Sixteen single changes to a nanobody against a methyltransferase-family DNA-binding domain

The target is a methylated-DNA-[protein]-cysteine S-methyltransferase DNA-binding domain-containing protein from Bacteria candidate phyla, and the sequence used here may be only one domain of it. Its family is best known for enzymes that repair alkylated DNA.

Target sequence: MNFYAQVYKITKKIPPGKVSTYGQIASLISSPRAAIMVGWALHLTKPQDKVPWQRVINSKGMISTTCLDHPKEQQAFLLRQEKVKVNEIDGNYFIDLTKYLWWPRA

The binder is a nanobody, a single antibody domain that reaches its target mostly through three loops, CDR1 to CDR3. Both chains are numbered sequentially as shown, so the numbers won't match standard antibody schemes.

Starting binder sequence: QVQLVESGGGLVQAGGSLRLSCVVSGSVSDDFAIGWYRQAPGKQRELVAAIGDDRFILYVDSVKGRFTISKDNAKKTVYLQMNSLKPEDTADYFCNLVDPDSVEILVWGQGTQVTVSS

Backbone model:
Amino acid sequence: MNFYAQVYKITKKIPPGKVSTYGQIASLISSPRAAIMVGWALHLTKPQDKVPWQRVINSKGMISTTCLDHPKEQQAFLLRQEKVKVNEIDGNYFIDLTKYLWWPRA
Amino acid sequence: QVQLVESGGGLVQAGGSLRLSCVVSGSVSDDFAIGWYRQAPGKQRELVAAIGDDRFILYVDSVKGRFTISKDNAKKTVYLQMNSLKPEDTADYFCNLVDPDSVEILVWGQGTQVTVSS
């Protein structure tokens, strides 16, 4: 299974209303230094892939990546539809990881 | 402060080659990460290729086997070698700098135009 498929498979396991981090996903696929590659792989998602890319944020609890296909505002909107509280501070979006971080079976 | 300057764009016939450069000015760590994107007229900006350190390289399917991304840390430069160019590769090409820890886009370049004639 290639790197993209591993990222997408793990991301699909995140329950609605929970979030993961790029580093957590990288660790789960045994590539703990590949957080940035997880971010890029999620940047490639298309609607038909049914990957909940919106559920992945950085380790500060921040929506940190954006592109024209995956804007920060859309990520915040999608998470709010899942009943995740998204706070806006100085134009940045934050989620309380103590409340919303996904705890997969270790 | 960090700035990015793209160069190497131009007009080329289908089947031809171009090498784009993304030069980083300012202070960056040796593991700095660069993404190459393109935007065709009337379309959204899309990822093309990306490089972190020499083991973290990504290509989108449409360019695999034709494009090669590489990084020269001494020159703080990332190259995109584009071979077997097609008219659908016509676009403005942009690089951006990404913080490898926070996965945050820090800065975009101004872009360089690539036009592939049939």

The site on the target has two characters. One part is helical and mostly greasy: Y4, Y22, A35, I36, M37, W40, H43 and L44. The other is made of loops and is more polar: R33 and A34, then a stretch from N58 to L68 that includes S59, K60 and S64. In the starting model, the binder's CDR2 lies over the W40 and L44 area, while CDR3 runs along I36 and the N58 to T66 stretch.

The structures here are all modelled, and each ranking comes from the interface score a structure prediction model assigns, with no experiment behind any of it. "The parent" below means the best design so far, and each variant is one change made to it.

1. The first variant is L58N, in CDR2, and it ranks far lower than the parent, so the starting design stays in place. In the parent, L58 sits against the target's Y4, W40 and L44, a greasy patch. With N58 the model no longer places the binder confidently, so there are no new contacts to read. A likely reason is polarity: asparagine's amide gains little from surroundings that suit a hydrocarbon side chain.

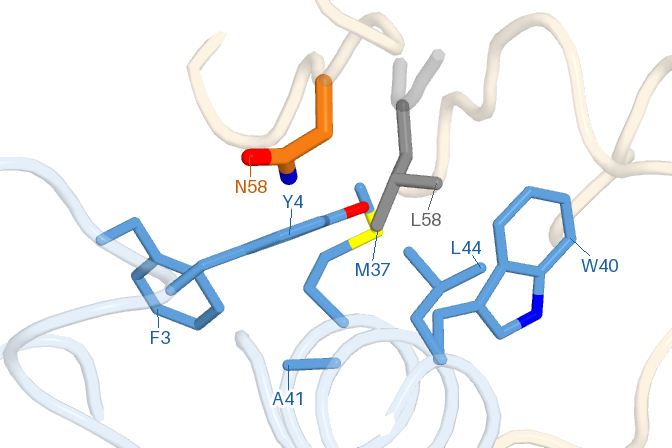
L58N in close-up, with the old side chain in gray, the new one in orange and target residues F3, Y4, M37, W40, A41 and L44 in blue. Dashes in these pictures mark polar contacts in a single prediction; the discussion ignores those that don't recur across predictions.

2. Next comes G52Y, also in CDR2. This variant ranks higher and becomes the parent. G52 has no side chain to offer and makes only slight contact with the target's W40. Y52 instead lies against I36, though the binder's V60 loses its contact with L44 along the way. The gain probably comes from filling space beside I36 with a large, partly greasy side chain.

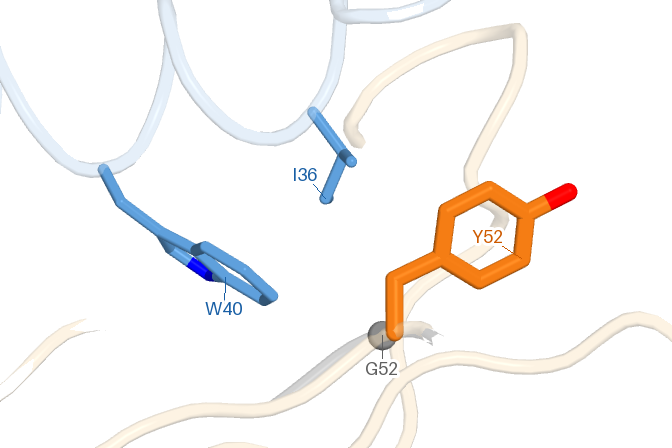
G52Y in close-up, with target residues I36 and W40.

3. L58F returns to position 58 with an aromatic side chain, and it ranks lower than the parent, which keeps L58. The new F58 still touches the target's Y4 and W40 but gives up L44, which leucine was reaching. Phenylalanine is just as greasy, so polarity can't be the problem; the lost L44 contact is the likelier cause, at least in this version of the binder.

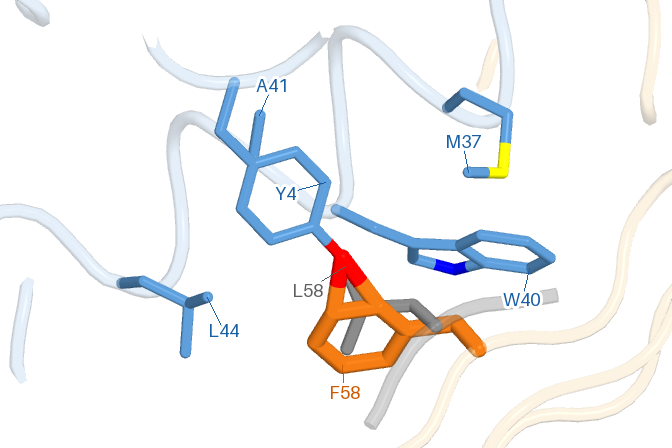
L58F in close-up, with target residues Y4, M37, W40, A41 and L44.

4. Y52M swaps the recently added tyrosine for methionine. It ranks level with the parent, so Y52 stays. Both side chains rest on the target's I36, and with M52 the binder's V60 regains its contact with L44. This suggests that position 52 benefits from a sizeable side chain that can cover I36, and that an aromatic ring isn't essential.

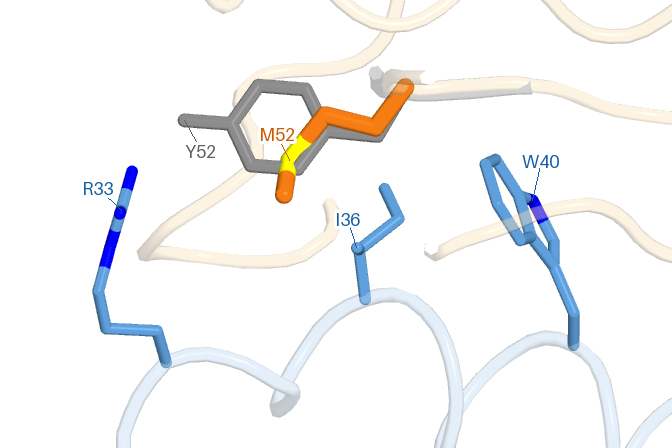
Y52M in close-up, with target residues R33, I36 and W40.

5. S102Q moves to CDR3, and here the variant ranks higher and is carried forward as the parent. S102 holds the target's N58 through a hydrogen bond from its own backbone. Q102 keeps that bond and adds a backbone one to S64, while its side chain hydrogen-bonds to N58, to the side chain of S59 and to the backbone of S59, and lies along K60. The binder's L47 loses L44 in exchange. Glutamine's longer, polar side chain probably suits this polar loop because it can reach partners that serine can't.

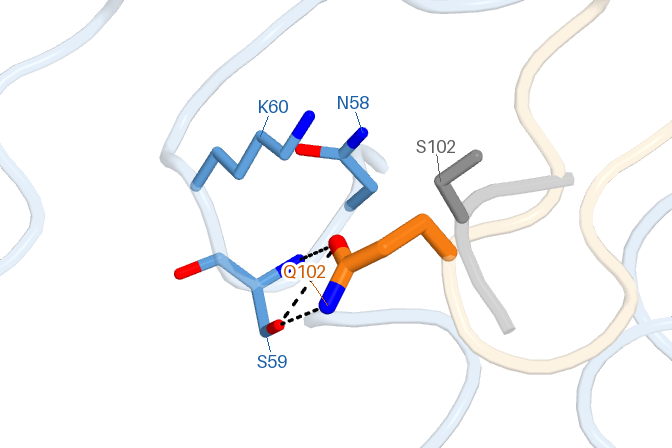
S102Q in close-up, with target residues N58, S59 and K60.

6. P100R, two residues earlier in CDR3, ranks lower, and the parent keeps its proline. P100 rests on the target's I36 and shares a backbone-to-backbone hydrogen bond with it. R100 still touches I36, but that hydrogen bond is gone and the new positive charge sits near the target's R33, which is also positive. Repulsion between like charges is a plausible part of the loss, alongside the missing bond.

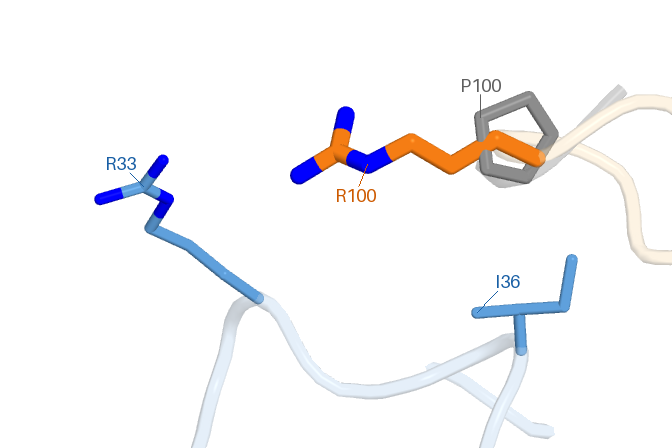
P100R in close-up, with target residues R33 and I36.

7. I105V trims one carbon from a greasy residue near the end of CDR3. The variant ranks level, and I105 remains in the parent. I105 lies on the target's T65 and has a backbone-to-backbone hydrogen bond with S64; V105 lies on T66 instead, and that bond is no longer present. The two side chains are close in shape and greasiness, which may be why the shift costs so little in the prediction.

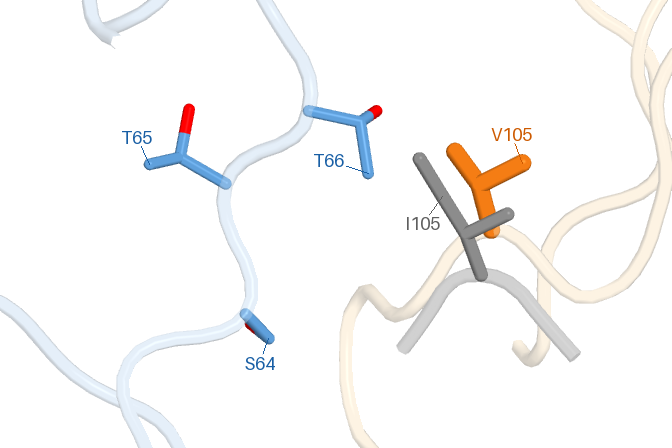
I105V in close-up, with target residues S64, T65 and T66.

8. L58A cuts position 58 down to a methyl group, and it also ranks level with the parent, which stays unchanged. A58 touches only W40 on the target, giving up Y4 and L44. Elsewhere, though, the binder's L47 now meets W40 and L44, and V60 meets L44. Those neighbours may make up for the smaller side chain. Set beside L58N, this suggests that position 58 tolerates lost bulk better than added polarity.

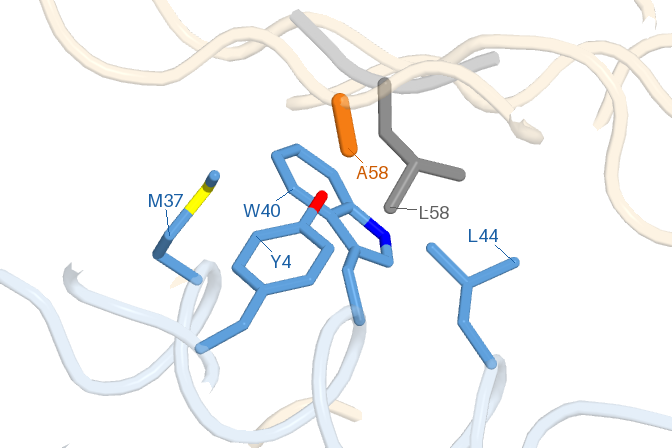
L58A in close-up, with target residues Y4, M37, W40 and L44.

9. A33I enlarges a small residue in CDR1, and the result ranks far lower; A33 stays. On paper the local contacts improve, since A33 touches the target's I36 while I33 touches both I36 and W40. The one recorded loss is the contact between the binder's F56 and the target's A34. That seems too little to explain such a large drop, though crowding from the extra bulk is a reasonable guess.

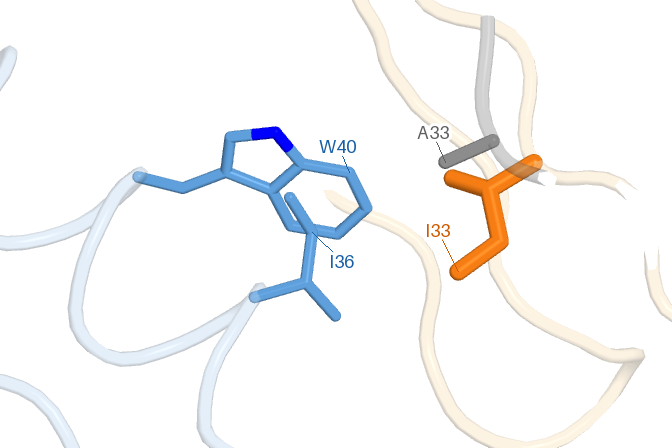
A33I in close-up, with target residues I36 and W40.

10. F56R replaces a greasy ring in CDR2 with a long, charged side chain. It ranks higher and becomes the parent. F56 lies on the target's A34 and M37. R56 keeps M37, adds W40, and its side chain hydrogen-bonds to the backbone of the target's R33. Arginine has both a long greasy stem and a polar end, so it can probably serve both kinds of surface here.

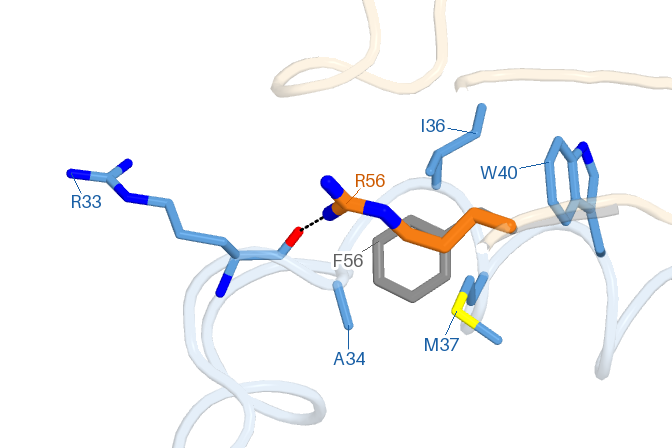
F56R in close-up, with target residues R33, A34, I36, M37 and W40.

11. D101E lengthens an acidic residue in CDR3 by one carbon. The variant ranks level with the parent, and D101 is kept. Either side chain makes only slight contact with the target's A35, and the negative charge is preserved. With so little changed at the interface, an unchanged ranking is unsurprising.

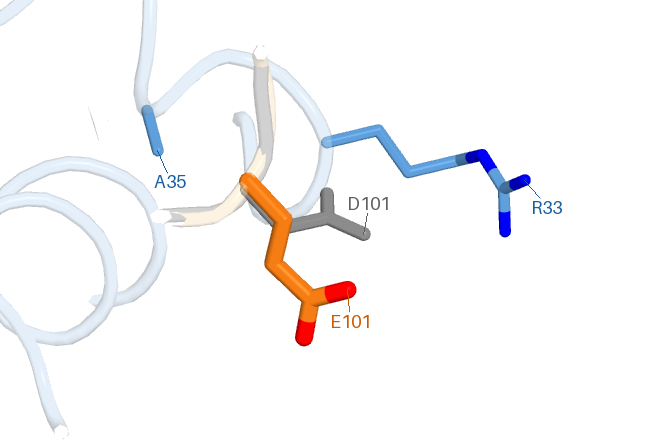
D101E in close-up, with target residues R33 and A35.

12. E104Y trades an acid for an aromatic ring in CDR3, and it ranks far lower, leaving the parent with E104. That glutamate forms a salt bridge with the target's K60 and also lies against M62 and S64. The Y104 variant has no reliably predicted placement, so its contacts can't be compared. Losing the negative charge opposite K60 is the most likely reason, since tyrosine can't replace it.

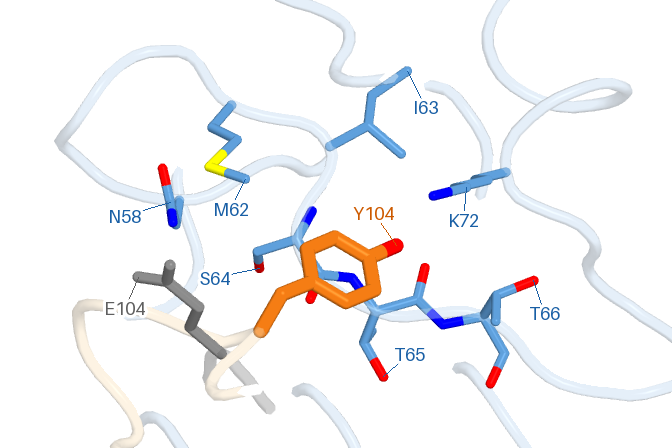
E104Y in close-up, laid onto the earlier design's pose, with target residues N58, M62, I63, S64, T65, T66 and K72.

13. L58F is tried again, now on a parent that carries Q102 and R56, and this time it ranks higher and is carried forward. L58 touches the target's Y4, W40 and L44; F58 touches W40, H43 and L44. The binder's Y37 also gains a hydrogen bond to T66, while A33 and V103 each lose I36. Unlike in the earlier attempt, the ring keeps L44, which may be what matters. Q102 and R56 both arrived in between, and no variant shows which of them, if either, makes the difference.

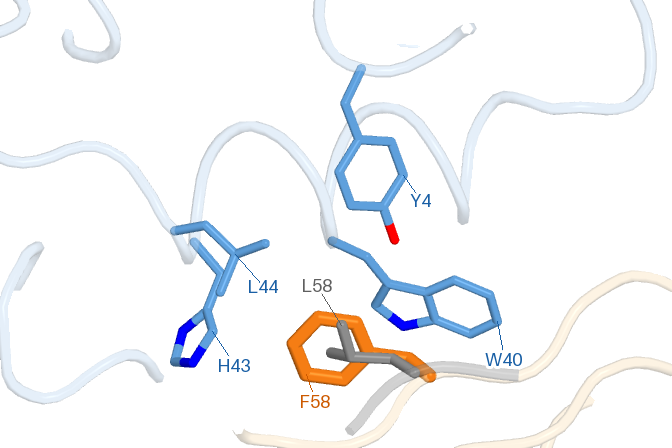
L58F in close-up, with target residues Y4, W40, H43 and L44.

14. F58Q puts an amide where the new ring sits. It ranks far lower, and F58 stays in the parent. F58 rests on the target's W40, H43 and L44, whereas the model can't settle on a pose for the Q58 variant. As with L58N, the likely trouble is a polar side chain facing a largely greasy patch.

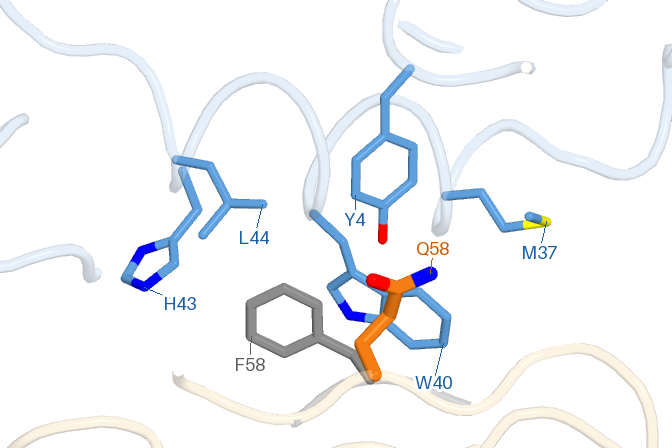
F58Q in close-up, laid onto the earlier design's pose, with target residues Y4, M37, W40, H43 and L44.

15. Q102T shortens the glutamine gained earlier, and the variant ranks far lower than the parent, which keeps Q102. Q102 hydrogen-bonds through its side chain to S59 and to the backbone of S59 and K60, and through its own backbone to N58. T102 retains only a packing contact with N58. The binder's P100 also loses its contact and backbone bond with I36. Threonine is probably too short to reach the same partners, and the damage spreads along the loop.

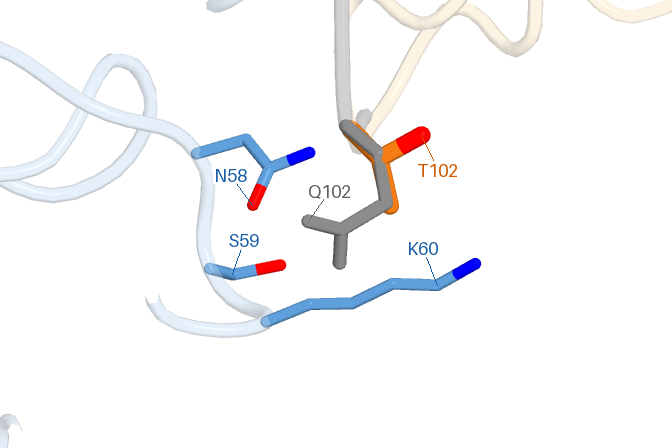
Q102T in close-up, with target residues N58, S59 and K60.

16. D101F places a large ring where the small acid was, and it ranks far lower, so D101 stays. D101 makes only slight contact with the target's R33 and A35, and the phenylalanine variant yields no dependable pose. The parent's contacts don't explain so large a fall. Since glutamate is tolerated here, the ring's bulk or greasiness may be at fault.

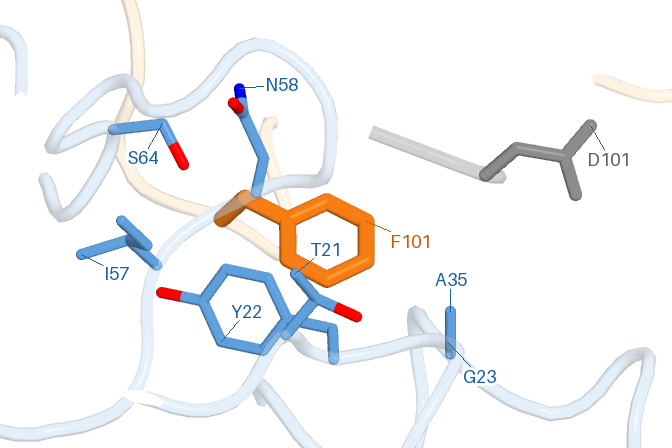
D101F in close-up, laid onto the earlier design's pose, with target residues T21, Y22, G23, A35, I57, N58 and S64.

The best design overall is therefore the parent left standing after the second L58F. It differs from the starting nanobody by G52Y, S102Q, F56R and L58F, and it ranks far higher than that start, with a confidently predicted interface.

Final binder sequence: QVQLVESGGGLVQAGGSLRLSCVVSGSVSDDFAIGWYRQAPGKQRELVAAIYDDRRIFYVDSVKGRFTISKDNAKKTVYLQMNSLKPEDTADYFCNLVDPDQVEILVWGQGTQVTVSS

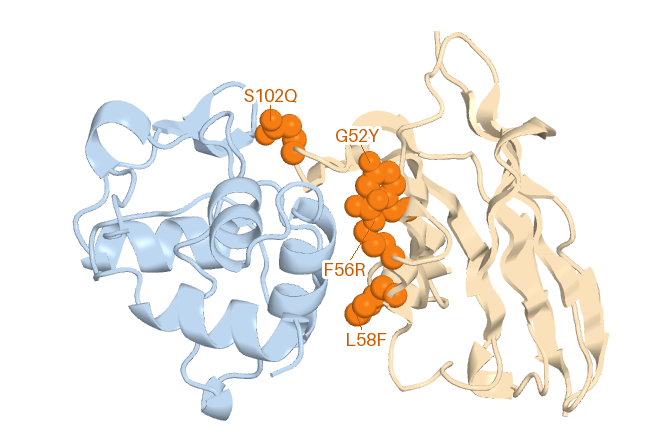
The whole final complex, with the target in pale blue, the binder in pale orange and the side chains that differ from the start as orange spheres.

What does this target want from a binder? On the helical side, the predictions favor greasy cover. Position 58 should stay nonpolar over W40 and L44: leucine, alanine and phenylalanine all hold a pose, phenylalanine ranks highest only in the later background, and asparagine and glutamine both fail badly. Position 52 does well with a sizeable side chain over I36, either tyrosine or methionine. Position 56 favors arginine, which combines contact with M37 and W40 with a hydrogen bond to the backbone of R33. Position 33 is best left small, judging from the one larger residue tried.

On the loop side, the predictions favor polar side chains with the right length and charge. Position 102 wants glutamine's reach toward S59 and K60, and position 104 wants a negative charge to pair with K60. Position 100 is better as proline than as arginine, which brings a positive charge close to R33. Position 105 accepts either isoleucine or valine, and position 101 accepts either acid but not phenylalanine. The main things to avoid are amides over the W40 patch, extra positive charge beside R33 unless it finds a partner as R56 does, and bulky additions where the parent has a small residue in close quarters.